# A nanobody against turkey Armadillo repeat-containing protein 1

The surface covered in this study was a largely helical patch of Armadillo repeat-containing protein 1 from Meleagris gallopavo, where hydrophobic side chains lay among amides and acids. All structures and binding effects described here came from computer prediction, not from experiments.

Target sequence: MNSTMSEEPDALSVVNQLRDLAADPLNRRAIVQDQGCLPGLILFLDHPSPPVVHSALLALRYLAECRANREKMKGELGMMLSLQNVIQK

Starting nanobody: QVQLQESGGGLVQAGGSLRLSCTASGRTSFLRAMGWFRQAPGKDREFVAAINLRSGSTDNAGSVKGRFTISRDNAKNTVYLQMNSLKPEDTAVYYCAASLLTGARAPRLYVYWGQGTQVTVSS

Backbone model:
Amino acid sequence: MNSTMSEEPDALSVVNQLRDLAADPLNRRAIVQDQGCLPGLILFLDHPSPPVVHSALLALRYLAECRANREKMKGELGMMLSLQNVIQK
Amino acid sequence: QVQLQESGGGLVQAGGSLRLSCTASGRTSFLRAMGWFRQAPGKDREFVAAINLRSGSTDNAGSVKGRFTISRDNAKNTVYLQMNSLKPEDTAVYYCAASLLTGARAPRLYVYWGQGTQVTVSS
Repeated sequence: MNSTMSEEPDALSVVNQLRDLAADPLNRRAIVQDQGCLPGLILFLDHPSPPVVHSALLALRYLAECRANREKMKGELGMMLSLQNVIQK
Repeated sequence: QVQLQESGGGLVQAGGSLRLSCTASGRTSFLRAMGWFRQAPGKDREFVAAINLRSGSTDNAGSVKGRFTISRDNAKNTVYLQMNSLKPEDTAVYYCAASLLTGARAPRLYVYWGQGTQVTVSS
């Protein structure tokens, strides 16, 4: 049995619930304004499980449909990528 | 996944106090907030109070400000609602709820819900 499968249920459950919340246009501002949700979704993009990555991408796509969110989302992704570059040198 | 269990409801005279408890069990590490909502007959579910599970910061609805205090026992995944100076208009079913977000007041942002506990304040 694959070790990815033994750890997947917790991460998949969380990201699916965030995706489902993000699917409702009324929730999109609140999700992006939360201090941990956007960074967490971005980190899920590096998860080894494809279903987790897929659900995180869909959640981010929903959030970006709200134009008011796009500047904060762009800044958060850029900051995460810059930190990754510094660590890897 | 997450189960929430309320306790502490009951019948109390106006001016009295009750303390509600809510224990979260299951996969609780992803929870960011827990709180309380209430619903009187014929009314919509109303935000009462919430606590940020990471920082301990609290948020109270204006209607209960100064009378209700939310707190947390970090070791037991339990939150409490201390309700003082109770009024007949506080009569409702009180629901514990948990969210993946902080700062949320709208019920649609809470993913997990308890069964509810009746609080009745008699005049």

Residues are numbered sequentially along each chain, not by an antibody scheme. The target's helices contributed Ser13, Val14, Gln17, Leu18, Leu21, Leu26, Asn27, Ala30, Ile31, Cys37 and Phe44, and its loops Asp24, Asp34 and Gly36.

Each trial mutated the running best, initially the starting nanobody, and was compared with it. Mutated residues always belong to the binder, and the residues they contact to the target.

## 1. Positions 30 and 102

The first trial put asparagine in place of Phe30 in CDR1 and aspartate in place of Thr102 in CDR3. The starting design had no reliable placement on the target, so neither had known contacts. The variant showed poorer predicted binding and was dropped. It could not be placed either, leaving the cause unclear.

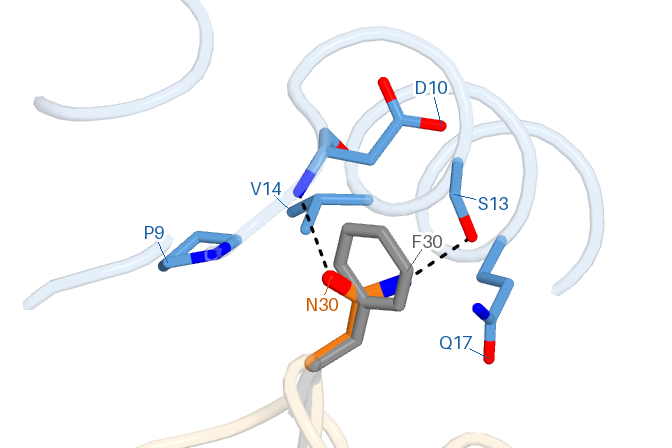
Asparagine in place of Phe30 near target Asp10, Val14 and Gln17, with the earlier binder overlaid on the new pose (old side chain gray, new orange, target blue). Each close-up shows one of several predicted models, with close polar atoms joined by dashes; some don't hold up in repeat predictions, and the text doesn't count them.

## 2. Positions 102, 108, 109 and 112

CDR3, its contacts still unknown, received serine in place of Thr102, serine in place of Arg108, phenylalanine in place of Leu109 and histidine in place of Tyr112. This variant was set aside, as it was predicted to bind worse. No dependable interface emerged to explain why.

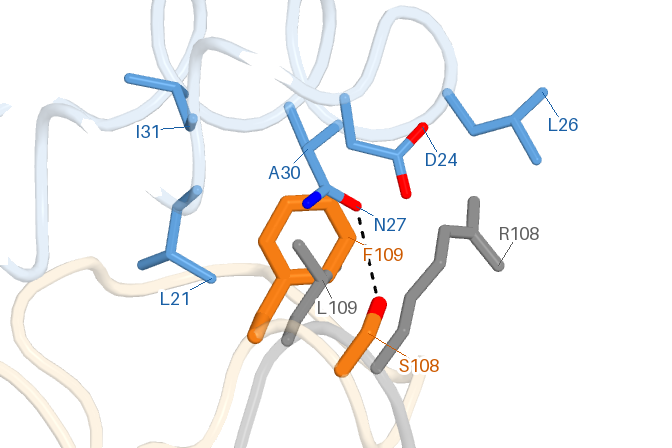
Phenylalanine in place of Leu109 and serine in place of Arg108, near target Leu26, Asn27 and Ala30.

## 3. Positions 32, 100 and 108

This trial put threonine in place of Arg32 in CDR1, with isoleucine in place of Leu100 and phenylalanine in place of Arg108 in CDR3. None had established partners. The computed effect on binding was unfavorable. The pose remained uncertain, and the starting design stayed the running best.

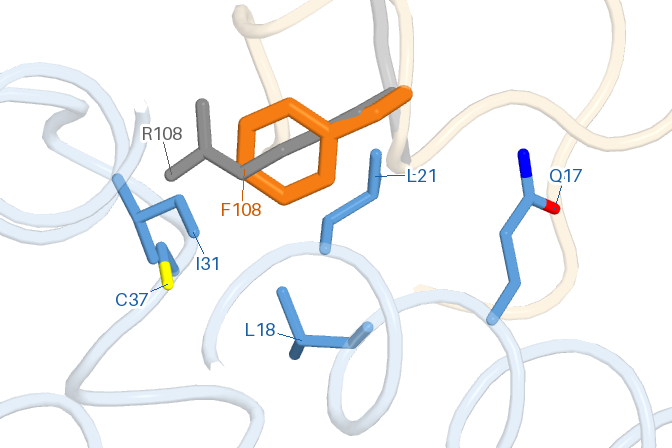
Phenylalanine in place of Arg108, with target Gln17, Leu21 and Ile31 and the earlier binder overlaid on the new pose.

## 4. Positions 32 and 112

Glutamine went in place of Arg32 and asparagine in place of Tyr112, again without known contacts. With these mutations, predicted affinity rose sharply, and the variant became the running best.

The binder now had a credible pose, yet Gln32 only grazed target Met1 and Asn112 made no lasting contact. Direct contacts therefore did not explain the gain. One or both mutations may have changed how the loops were presented.

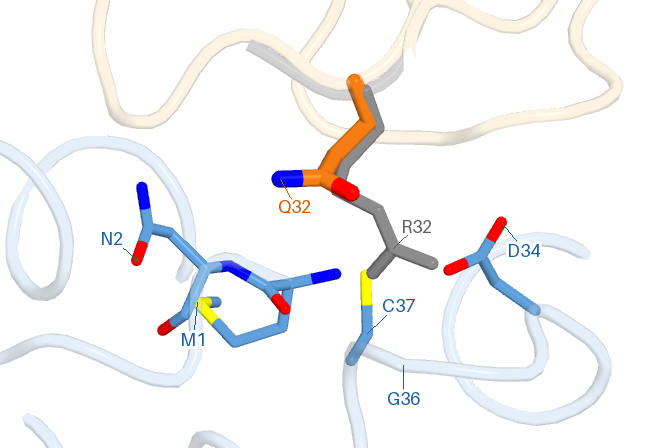
Glutamine in place of Arg32, near target Met1, Asp34 and Gly36.

## 5. Positions 27, 32 and 102

The mutations were lysine in place of Arg27, arginine in place of Gln32 and glutamate in place of Thr102. In CDR1, Arg27 had packed against target Asp10 in a salt bridge, while Gln32 had brushed Met1. Thr102 had hydrogen-bonded to Asp34, including through the backbone. The variant showed better predicted binding and was carried forward.

Lys27 preserved the salt bridge, and Arg32 had no steady partner. Glu102 kept the backbone bond and packed against Asp34, although this brought like charges together. The contacts offered no clear reason for the gain, but the pose evidently did not require Gln32.

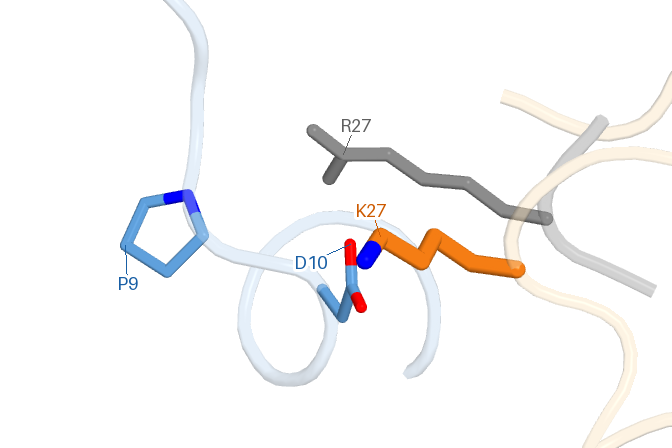
Lysine in place of Arg27, beside target Pro9 and Asp10.

## 6. Positions 30, 100 and 101

This trial put tyrosine in place of Phe30, proline in place of Leu100 and arginine in place of Leu101. Phe30 had rested on target Asp10 and Val14, Leu100 on Leu18, and Leu101 on Ala30, Ile31, Asp34 and Cys37. The variant was discarded, with far worse predicted binding.

It lost its defined pose. Proline may have distorted CDR3, and arginine may have been costly to bury in a mostly nonpolar site.

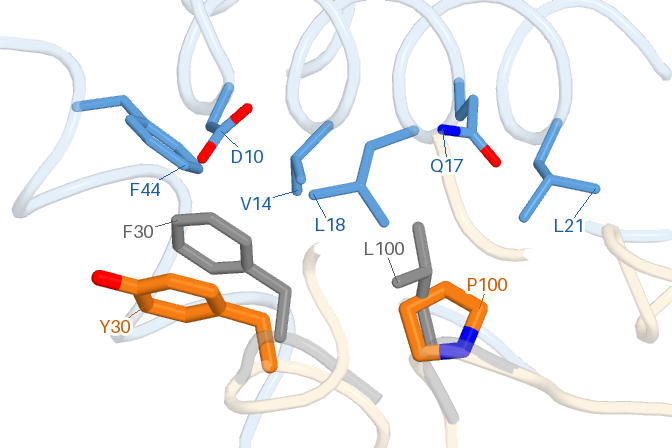
Tyrosine in place of Phe30 and proline in place of Leu100, overlaid on the earlier pose near target Val14 and Leu18.

## 7. Positions 30, 101, 108 and 111

Glutamate went in place of Phe30, glutamine in place of Leu101, tyrosine in place of Arg108 and glutamine in place of Val111. Besides the Phe30 and Leu101 contacts, this involved Arg108, which had packed on target Leu26 and Asn27 and hydrogen-bonded to the latter, and Val111, which had lain against Gln17 and Leu21. The modelled effect was strongly unfavorable.

No reliable pose remained, plausibly because several hydrophobic contact residues became polar at once.

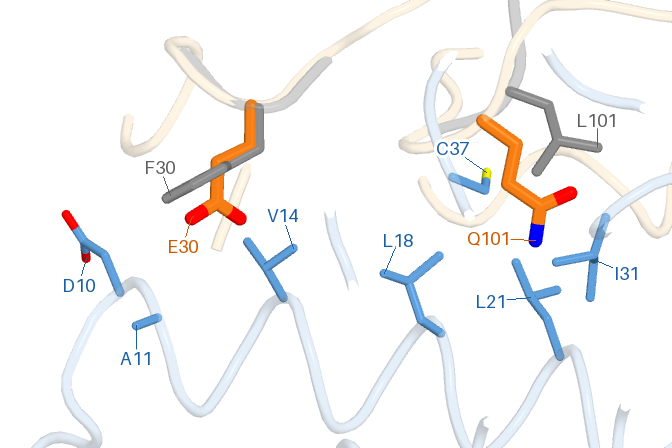
Glutamine in place of Leu101 and glutamate in place of Phe30, overlaid on the earlier pose near target Val14, Ile31 and Cys37.

## 8. Positions 29 and 100

This trial put leucine in place of Ser29, a CDR1 residue without a steady partner, and tyrosine in place of Leu100, which had touched target Leu18. With this pair, predicted affinity fell, and the running best was unchanged.

Tyr100 packed across Val14, Gln17 and Leu18 and hydrogen-bonded to Gln17, while Leu29 just reached Met5. Binder Phe30 exchanged Asp10 for Phe44. The broader contact at position 100 thus did not guarantee a better design.

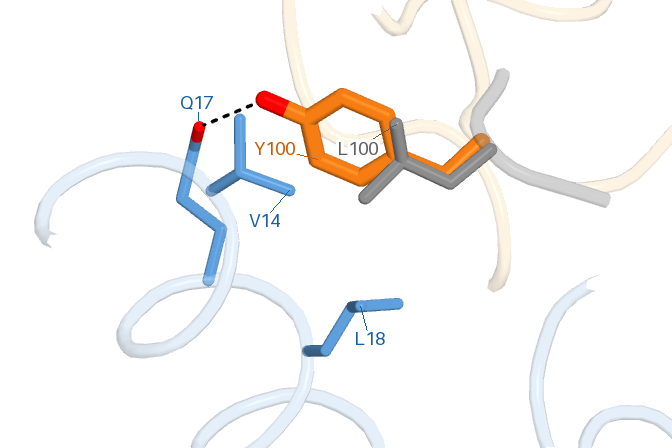
Tyrosine in place of Leu100, beside target Val14, Gln17 and Leu18.

## 9. Positions 29, 54 and 100

Leucine in place of Ser29 and tyrosine in place of Leu100 were joined by serine in place of Arg54 in CDR2. Only Leu100 had held a steady contact, with target Leu18. The variant showed poorer predicted binding and was not kept.

Tyr100 made the same contacts as in trial 8, while Leu29 and Ser54 had no stable partners. These contacts did not account for the decline.

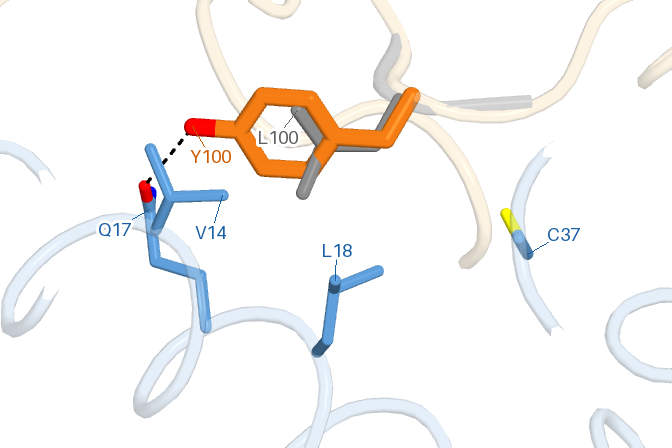
Tyrosine in place of Leu100, with target Val14, Gln17, Leu18 and Cys37.

## 10. Positions 30 and 101

Isoleucine went in place of Phe30, which had lain on target Asp10 and Val14, and tryptophan in place of Leu101, which had sat among Ala30, Ile31, Asp34 and Cys37. The variant was rejected, being predicted to bind much worse.

Its placement became uncertain although both side chains remained hydrophobic. Shape probably mattered: tryptophan may have been too bulky, or branched isoleucine a poor substitute for a flat ring.

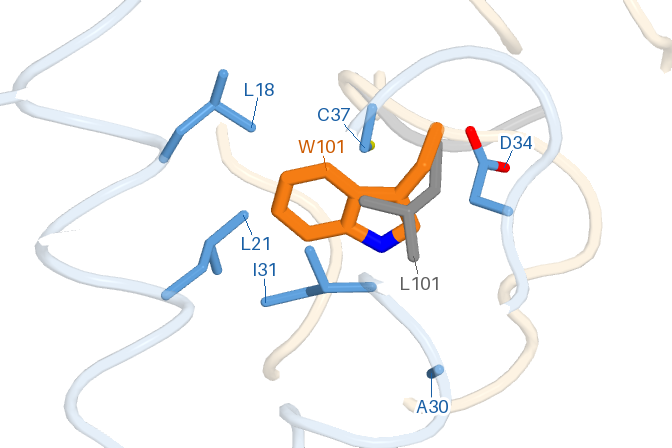
Tryptophan in place of Leu101, overlaid on the earlier pose near target Ala30, Ile31, Asp34 and Cys37.

## 11. Positions 27, 109 and 111

The mutations were alanine in place of Lys27, glycine in place of Leu109 and leucine in place of Val111. Lys27 had paired with target Asp10, Leu109 had covered Asn27 and Ala30, and Val111 had met Gln17 and Leu21. The computed effect was highly unfavorable.

The binder no longer settled convincingly. Alanine could not form the salt bridge, glycine offered no side chain for packing, and leucine may have crowded its site; any could have contributed.

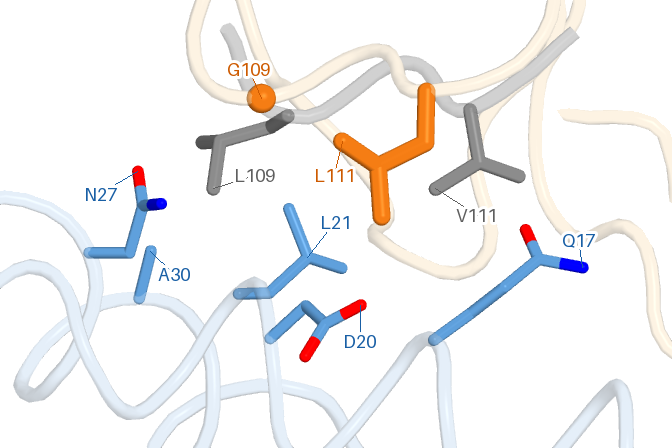
Leucine in place of Val111 and glycine in place of Leu109, near target Gln17, Leu21, Asn27 and Ala30.

## 12. Positions 29, 34, 100 and 102

This trial combined leucine in place of Ser29, valine in place of Met34, tyrosine in place of Leu100 and threonine in place of Glu102. The two CDR1 residues had lacked steady contacts, Leu100 had touched target Leu18, and Glu102 had sat against Asp34. With these mutations, predicted affinity rose, giving a new running best.

Tyr100 again spanned Val14, Gln17 and Leu18 and bonded to Gln17. Thr102 kept the backbone bond to Asp34 without the like charge. Binder Arg108 gained a backbone hydrogen bond to Asn27, Asn112 gained a hydrogen bond to Gln17, and Phe30 left Asp10, now lying on Val14 and Phe44.

Only Val34 and Thr102 distinguished this design from trial 8. Relief of charge repulsion was a plausible reason, but Val34, which like Leu29 had no steady target contact, may have helped by supporting the loops.

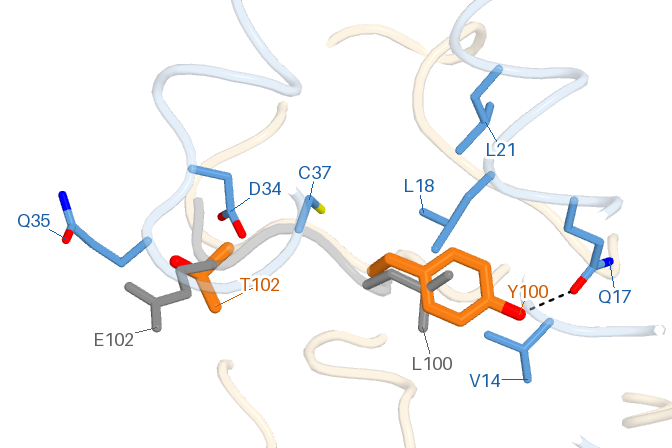
Tyrosine in place of Leu100 and threonine in place of Glu102, near target Val14, Gln17, Leu18 and Asp34.

## 13. Positions 30, 32 and 100

Methionine went in place of Phe30, asparagine in place of Arg32 and lysine in place of Tyr100. Phe30 had packed on target Val14 and Phe44, Arg32 had skimmed Asp34 and Gly36, and Tyr100 had covered Val14, Gln17 and Leu18. The variant showed far poorer predicted binding and was dropped.

It had no trustworthy pose, perhaps because flexible chains replaced both rings around Val14, one bringing a charge.

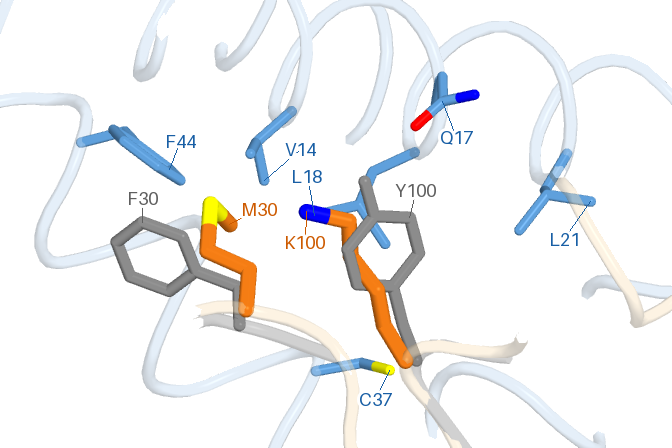
Lysine in place of Tyr100 and methionine in place of Phe30, overlaid on the earlier pose near target Val14, Leu18 and Phe44.

## 14. Positions 30 and 102

This trial put valine in place of Phe30, the partner of target Val14 and Phe44, and arginine in place of Thr102, which had made the backbone bond to Asp34. The variant was set aside, with much weaker predicted binding.

No clear pose survived. Valine may have been too short to replace the ring, and any attraction between arginine and Asp34 did not rescue the pair.

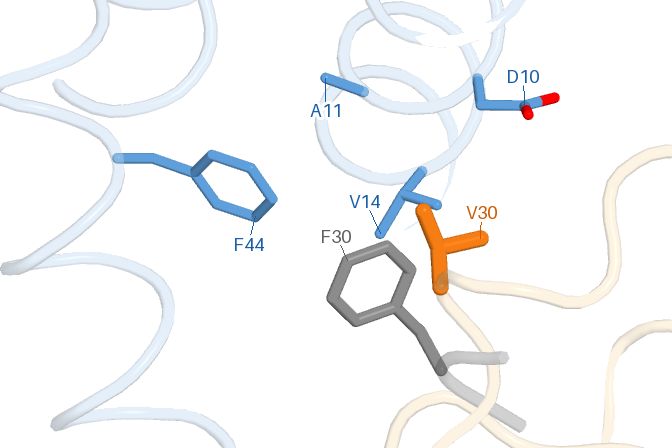
Valine in place of Phe30, near target Val14 and Phe44.

## 15. Positions 100 and 101

Tryptophan went in place of Tyr100, which had packed on target Val14, Gln17 and Leu18, and histidine in place of Leu101, the neighbor of Ala30, Ile31, Asp34 and Cys37. The modelled effect was severely unfavorable.

The binder could not be placed reliably. Tryptophan added bulk and lacked tyrosine's hydroxyl, while polar histidine probably suited leucine's site poorly.

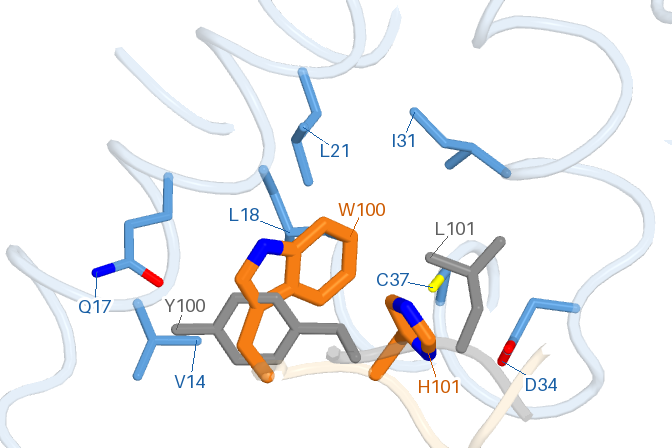
Tryptophan in place of Tyr100 and histidine in place of Leu101, near target Gln17, Leu18, Ile31 and Cys37.

## 16. Positions 30, 101, 108 and 109

The mutations were aspartate in place of Phe30, arginine in place of Leu101, leucine in place of Arg108 and aspartate in place of Leu109. The old residues had covered target Val14 and Phe44, the site around Ile31, and Leu26, Asn27 and Ala30. With this set, predicted affinity fell steeply.

The pose was lost, likely because charges replaced hydrophobic packing residues and leucine lacked arginine's hydrogen-bonding side chain.

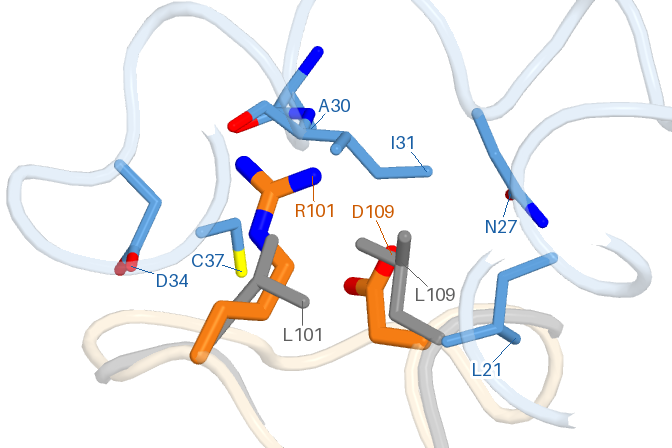
Arginine in place of Leu101 and aspartate in place of Leu109, overlaid on the earlier pose near target Asn27, Ala30 and Ile31.

## What the predictions favored

The best design came from trial 12, with a confidently modelled interface and far better predicted binding than the start. It carried Lys27, Leu29, Val34, Tyr100 and Asn112, with Arg32 and Thr102 restored.

Final nanobody: QVQLQESGGGLVQAGGSLRLSCTASGKTLFLRAVGWFRQAPGKDREFVAAINLRSGSTDNAGSVKGRFTISRDNAKNTVYLQMNSLKPEDTAVYYCAASYLTGARAPRLYVNWGQGTQVTVSS

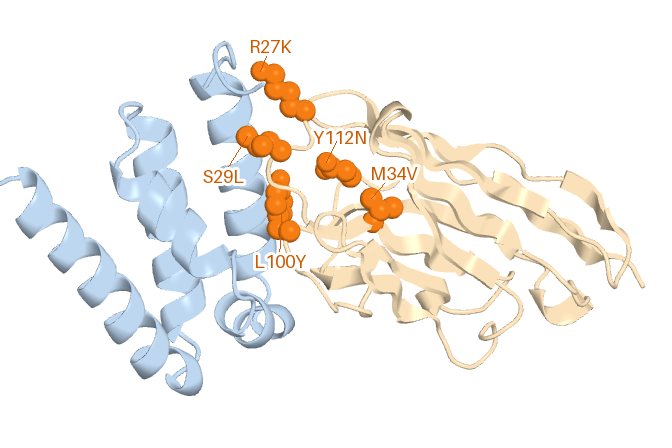
The final complex, target pale blue and binder pale orange, with side chains that differ from the start as orange spheres.

The predictions favored an interface carried by CDR3 and by Phe30 of CDR1. The binder's hydrophobic core contacts were Phe30 on target Val14 and Phe44, Leu101 around Ile31 and Cys37, Leu109 on Asn27 and Ala30, and Val111 on Gln17 and Leu21. Tyr100 covered Val14 and Leu18, though it featured in an improvement only alongside Val34 and Thr102. Hydrogen bonds ran from Tyr100 and Asn112 to target Gln17, from Arg108 to Asn27, and from Thr102 to Asp34.

Every variant that replaced Phe30, Leu101, Arg108 or Leu109 was predicted to bind worse, although always with other mutations present. On that evidence, the predictions favored keeping a phenyl ring at 30, medium aliphatic side chains at 101 and 109, arginine at 108 and a small neutral residue at 102, while avoiding charges, polar substitutes or large changes of shape at the hydrophobic contacts.